# Side-chain swaps in a nanobody against an eL8/eL30/eS12/Gadd45 domain protein

The starting design was a nanobody that could not be placed reliably on its target, a ribosomal protein eL8/eL30/eS12/Gadd45 domain-containing protein. All structures and binding effects described here were inferred by computation, not observed in experiments.

Target sequence: MITTKQRLLQLLGLAQRASKIVSGEPQVLTAIRTQSAKLVFVGSDSGQATAKKIRDKCHYYQIDITEALSKQELSMALGRKRTVIAVVDQGFAKKMAQLVNQMQTG

Starting nanobody: ELQLVESGGGLVQAGGSLTVSCAASGRTFSLYVMGWSRQAPGKERELVAGITSRGFTIFADTVKGRFTISRDNAKNTLYLQMNSLKPEDTAMYYCAASLVWASFKYAQYWGQGTQVTVSG

Residues are numbered sequentially along each chain, without an antibody numbering scheme, and CDR1, CDR2 and CDR3 are the nanobody's binding loops. Each variant was made from, and compared with, the parent sequence, meaning the best design up to that point.

## 1. Val100Asn + Tyr109Ser

With Val100Asn + Tyr109Ser, the modelled interface deteriorated. Both swaps put small polar groups into CDR3, replacing a branched hydrocarbon and an aromatic ring. Neither the variant nor the parent sequence had a dependable placement, so contacts could not explain the result.

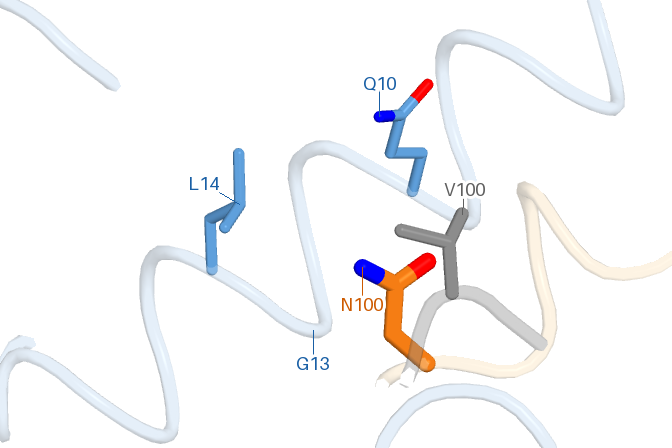
Val100Asn near target Gln10, Gly13 and Leu14, with the old binder laid onto the new pose (old side chain gray, new one orange, target residues blue). In every panel, a dashed line is a polar contact in that particular model; the text goes by what most predictions agree on, which may be fewer bonds.

## 2. Tyr32Trp + Tyr106Met

Tyr32Trp + Tyr106Met also made the modelled interface deteriorate. The first swap enlarged an aromatic side chain in CDR1, while the second exchanged a CDR3 ring and its hydroxyl for a flexible, sulfur-containing chain. The binder's position remained uncertain, leaving the cause open.

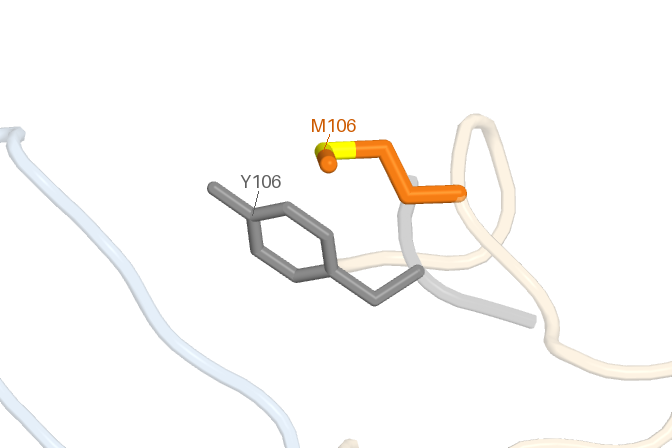
Tyr106Met, with the old binder laid onto the new pose and no target residue near enough to draw.

## 3. Ile58Val + Leu99Trp

After Ile58Val + Leu99Trp, the modelled interface deteriorated. Both positions stayed hydrophobic, but CDR2 lost a methyl group and CDR3 gained a bulky indole. Without a trustworthy arrangement of the complex, neither change in size could be tied to the outcome.

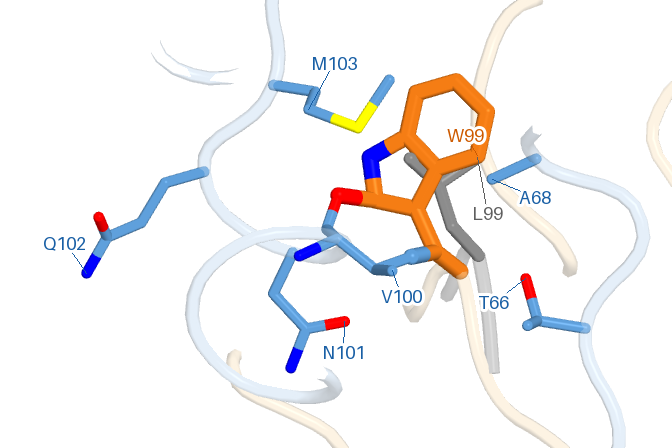
Leu99Trp among target Thr66, Ala68, Val100 and Asn101.

## 4. Thr52Arg + Tyr106Asn

This variant carried Thr52Arg + Tyr106Asn, and its modelled interface deteriorated. A long, positively charged side chain entered CDR2, and a short amide replaced a ring in CDR3. Again there were no reliable contacts to interpret, and the starting design remained the parent sequence.

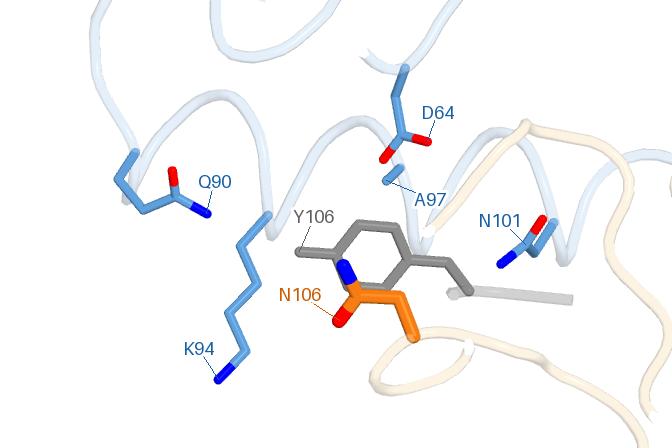
Tyr106Asn with target Asp64, Gln90, Lys94, Ala97 and Asn101.

## 5. Phe56Tyr + Gln108Arg

With Phe56Tyr + Gln108Arg, the modelled interface improved greatly. The nanobody now took up a well-defined position. In CDR2, Tyr56 lay against the target's helical residues Arg55 and Asp56 and hydrogen-bonded to Asp56. In CDR3, Arg108 rested along target Asn101 and Gln102 and hydrogen-bonded to the Asn101 backbone.

Tyrosine keeps phenylalanine's ring while adding a hydroxyl suited to a carboxylate partner, and arginine carries hydrogen-bond donors farther out than glutamine. The pair may have anchored separate parts of the site, although their contributions could not be separated. Both swaps were carried forward.

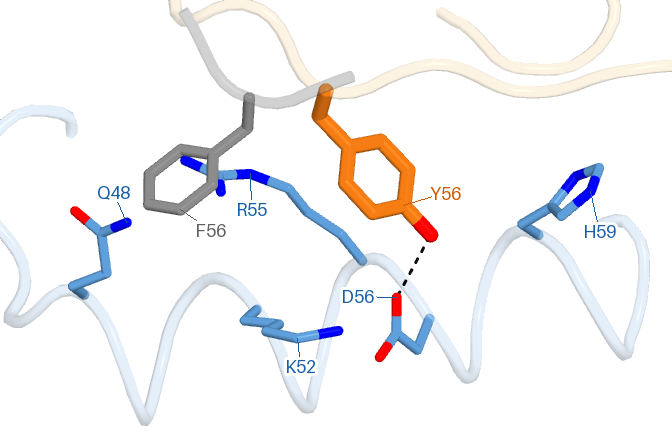
Phe56Tyr beside target Lys52, Arg55, Asp56 and His59.

## 6. Ala102Met + Arg108Thr

Ala102Met + Arg108Thr improved the modelled interface. Binder Ala102 had offered a backbone hydrogen bond to target Asp64, whereas Met102 nestled against Cys58, His59, Ile63, Asp64 and Ile65, where a target helix meets a loop. Methionine's flexible, nonpolar chain is well suited to such an uneven, partly hydrophobic surface.

Thr108 only grazed target Asn101, giving up arginine's hydrogen bond. Elsewhere, binder Trp101 gained contact with target Thr66 and Glu67, while binder Arg54 lost a hydrogen bond to the backbone of target Ser44. The added packing plausibly outweighed the losses, and this variant became the parent sequence.

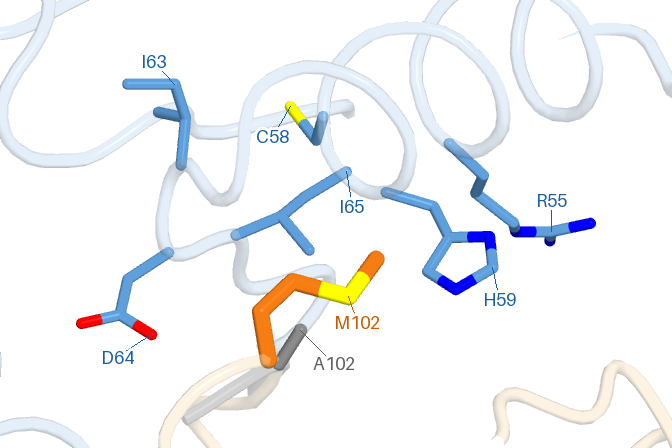
Ala102Met with target Cys58, His59, Ile63, Asp64 and Ile65.

## 7. Tyr56Met + Leu99Val

Under Tyr56Met + Leu99Val, the modelled interface deteriorated sharply, and the binder's placement became uncertain. Methionine lacked the hydroxyl that suited Tyr56 to hydrogen bonding around target Arg55 and Asp56. Binder Leu99 had touched target Val100 while its backbone bonded to Thr66 and Asn101. Valine is shorter and branches nearer the backbone, so it may have disturbed that fit.

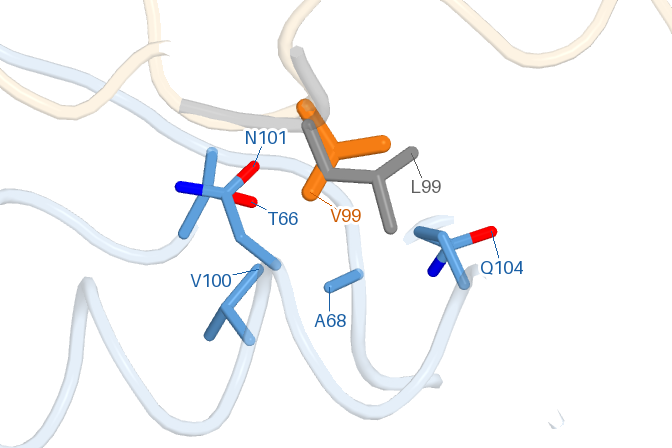
Leu99Val near target Thr66, Ala68, Val100 and Asn101.

## 8. Tyr32Glu + Tyr106Asn

Tyr32Glu + Tyr106Asn caused a large deterioration of the modelled interface. In the parent sequence, Tyr32 had leaned on target Gln104. Tyr106 had lain along target Lys94 and Ala97, hydrogen-bonding to Gln90 and, through its backbone, to Asn101. Asparagine was probably too short to span that stretch of helix, but the new charge at position 32 could also have mattered. The variant had no dependable placement.

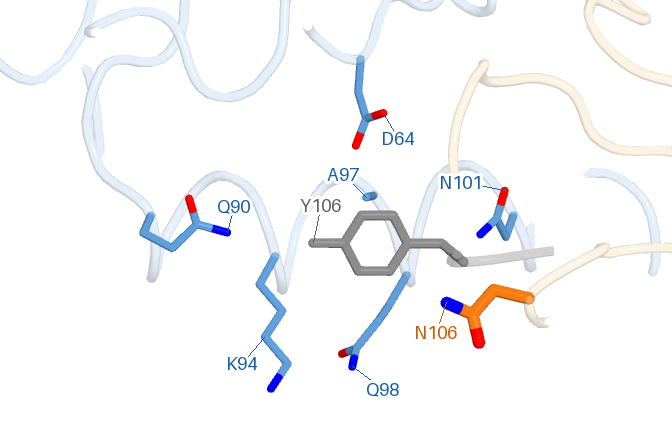
Tyr106Asn alongside target Gln90, Lys94, Ala97, Gln98 and Asn101.

## 9. Thr108Ser + Tyr109Gly

When Thr108Ser + Tyr109Gly was introduced, the modelled interface deteriorated. Ser108 gained a hydrogen bond to the backbone of target Asn101, while Gly109 lost tyrosine's light contact with Gln104 and Thr105. These small changes did not clearly explain the result. Glycine may have loosened CDR3, since it allows more backbone conformations than other residues.

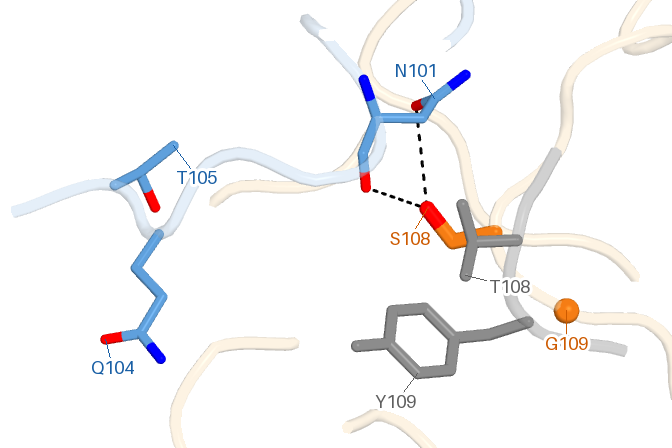
Thr108Ser + Tyr109Gly with target Asn101, Gln104 and Thr105.

## 10. Tyr32Leu + Trp101Leu

With Tyr32Leu + Trp101Leu, the modelled interface deteriorated severely, leaving no well-defined complex. Binder Trp101 had spread across target Arg55, Ile65, Thr66 and Glu67 and paired backbone to backbone with Ile65. Leucine kept the hydrophobic character but lacked the broad, flat indole, suggesting that shape mattered here. Removing the Tyr32 ring from target Gln104 may have added to the damage.

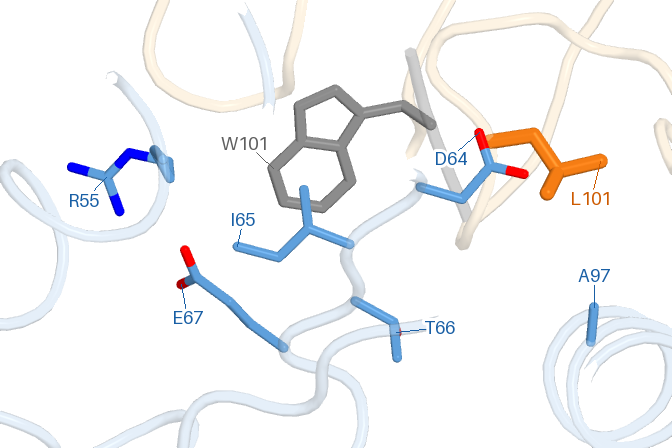
Trp101Leu near target Arg55, Ile65, Thr66 and Glu67.

## 11. Phe59Tyr + Met102Gly

Phe59Tyr + Met102Gly made the modelled interface deteriorate greatly, and the binder could no longer be positioned reliably. Phe59 in CDR2 had merely brushed target His59, whereas Met102 had covered the patch around Cys58, Ile63 and Ile65. Removing that side chain seemed the likelier cause, though it was not tested alone.

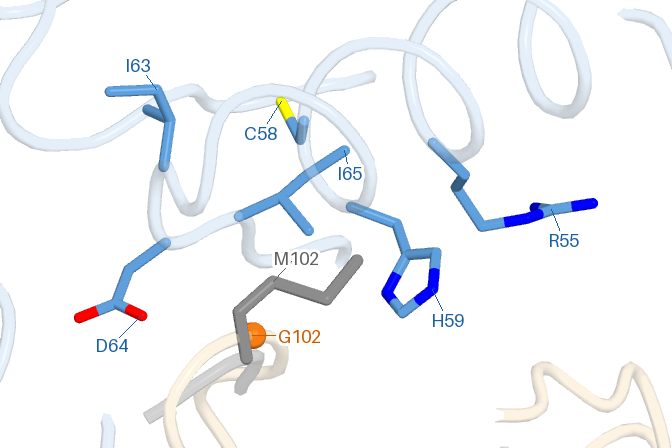
Met102Gly beside target Cys58, His59, Ile63 and Ile65.

## 12. Phe59Leu + Tyr106Arg

For Phe59Leu + Tyr106Arg, the outcome was a steep deterioration of the modelled interface, with no settled placement. Binder Phe59 had little target contact to lose. Arginine at 106, however, put a positive charge where tyrosine had lain against target Lys94, so repulsion may have compounded the loss of the ring.

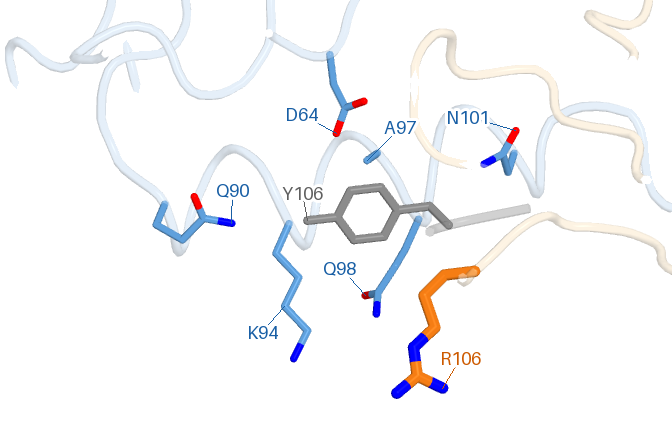
Tyr106Arg, laid onto the earlier design's pose, with target Gln90, Lys94, Ala97 and Asn101.

## 13. Leu31Tyr + Tyr106His

After Leu31Tyr + Tyr106His, the modelled interface deteriorated sharply. Tyr31 in CDR1 met target Gln104, as leucine had. His106 kept its contact with target Ala97 and its backbone bond to Asn101, but no longer engaged Gln90 or Lys94, suggesting that the smaller ring lacked reach.

Binder Trp101 also lost target Thr66 and Glu67, and Met102 lost Ile65. A new hydrogen bond from Thr108 to the target's Asn101 backbone evidently did not compensate.

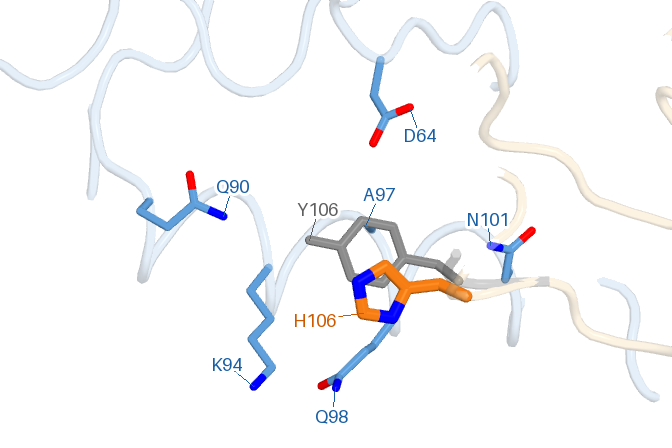
Tyr106His with target Gln90, Lys94, Ala97 and Asn101.

## 14. Tyr32Met + Tyr109Leu

Tyr32Met + Tyr109Leu led the modelled interface to deteriorate. Met32 preserved contact with target Gln104, and Leu109 still skimmed Gln104, though not Thr105. Binder Trp101 lost contact with target Thr66 and Glu67. These changes offered no firm explanation, although the two tyrosines may have helped support the binder's own loops.

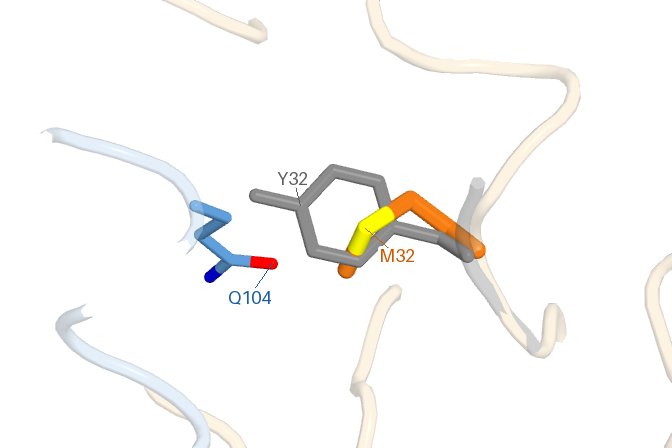
Tyr32Met next to target Gln104.

## 15. Arg54Asp + Thr108Arg

With Arg54Asp + Thr108Arg, the modelled interface improved. Binder Arg54 had made no lasting target contact, but Asp54 formed a salt bridge with target Arg55, giving that positive charge a complementary partner in CDR2. Restored Arg108 again lay along target Asn101 and Gln102 and bonded to the Asn101 backbone. Either gain, or both, could have been responsible.

Binder Trp101 lost target Thr66 and Glu67 here too, so those contacts appeared dispensable. Both swaps entered the parent sequence.

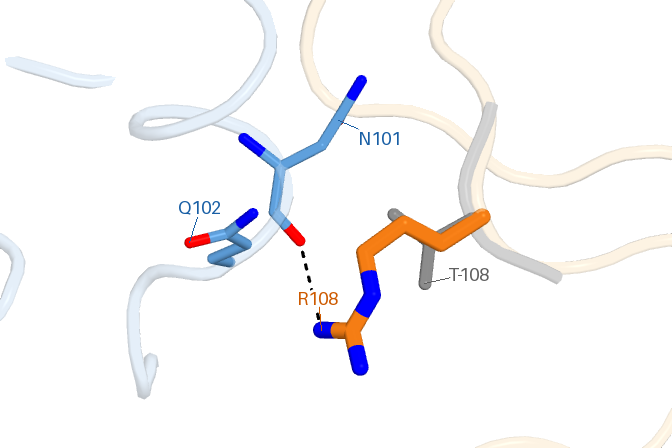
Thr108Arg beside target Asn101 and Gln102.

## 16. Trp101Ser + Met102Gly

Trp101Ser + Met102Gly brought a large deterioration of the modelled interface. Ser101 retained the backbone pairing with target Ile65 but lost tryptophan's packing against Arg55 and Ile65, and Gly102 only just reached Asp64. Binder Arg108 also lost its hydrogen bond to target Asn101 and its contact with Gln102. Backbone pairing apparently could not stand in for the two large side chains.

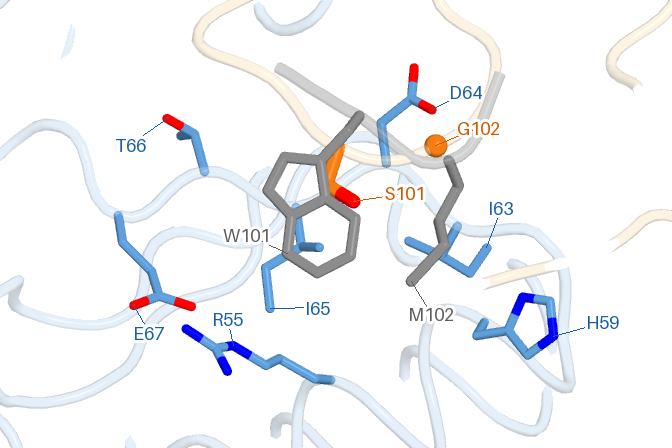
Trp101Ser + Met102Gly with target Arg55, His59, Ile63, Asp64 and Ile65.

## 17. Leu99Asn + Trp101Glu

Given Leu99Asn + Trp101Glu, the modelled interface deteriorated severely, and the binder's position was no longer clear. Leu99 had rested on target Val100, and Trp101 on Arg55 and Ile65. Polar replacements probably suited these nonpolar contacts poorly, and any attraction between glutamate and target Arg55 was not enough to rescue the pair.

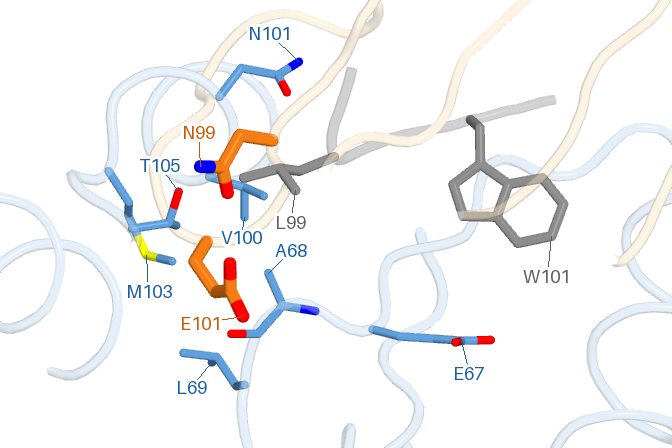
Leu99Asn + Trp101Glu, laid onto the earlier design's pose, near target Glu67, Ala68, Val100 and Asn101.

## 18. Val100Glu + Ser103Tyr

Val100Glu + Ser103Tyr made the modelled interface deteriorate greatly, again without a reliable placement. The binder's Val100 had sat against target Asp64, Ala97 and Val100, where glutamate would risk both burial and repulsion from Asp64. Binder Ser103 had hydrogen-bonded to that aspartate through backbone and side chain, a compact arrangement that tyrosine probably could not reproduce.

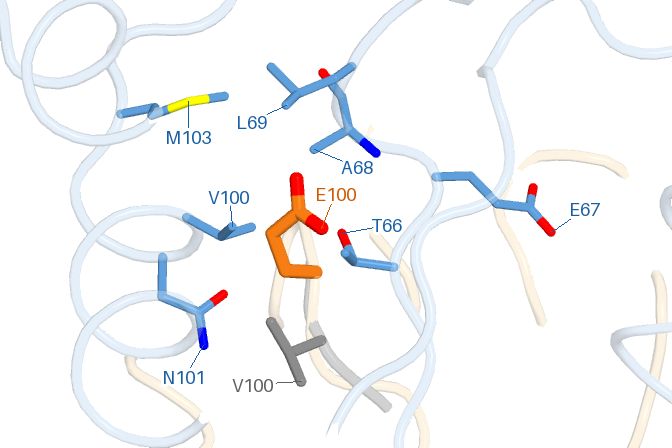
Val100Glu, laid onto the earlier design's pose, near target Thr66, Glu67, Val100 and Asn101.

## The best design and what the target wants

Variant 15 was the best design overall. It differed from the start by Arg54Asp + Phe56Tyr + Ala102Met + Gln108Arg, and its modelled interface was greatly improved and confidently predicted.

Final nanobody: ELQLVESGGGLVQAGGSLTVSCAASGRTFSLYVMGWSRQAPGKERELVAGITSDGYTIFADTVKGRFTISRDNAKNTLYLQMNSLKPEDTAMYYCAASLVWMSFKYARYWGQGTQVTVSG

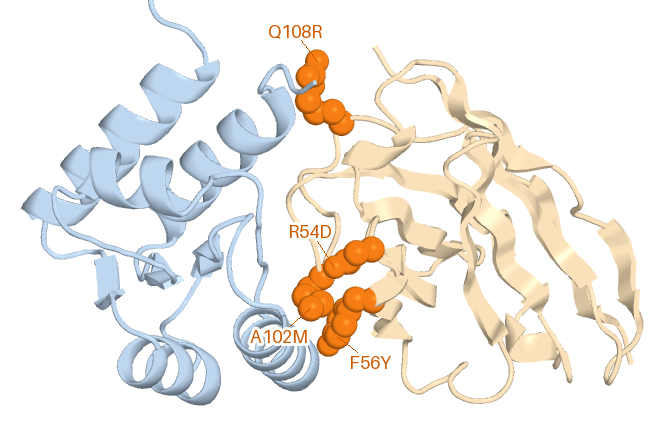
The whole final complex, with the target pale blue, the binder pale orange and the side chains that differ from the start as orange spheres.

The predictions favored a hydrophobic CDR3 core of Leu99, Val100, Trp101 and Met102, fitted against the target's Ile63 to Thr66 loop and the neighboring helices and secured by backbone hydrogen bonds. Beside it, they favored a small hydroxyl side chain at binder position 103 for target Asp64, and a tyrosine at 106 that could lie along Lys94 and Ala97 while reaching Gln90.

Around that core, the favored design offered complementary polar groups: an acid at binder position 54 for target Arg55, a hydroxyl-bearing ring at 56 for Asp56, and a long hydrogen-bond donor at 108 for the Asn101 backbone. Binder Leu31, Ile58 and Ser98 added contacts with target Thr105, His59 and Asn101, respectively.

The predictions disfavored variants that shrank the CDR3 core, made it polar or charged, or replaced Tyr106, as well as those that removed the binder's peripheral Tyr32 or Tyr109. Because swaps always came in pairs, each preference at a single position remained an inference.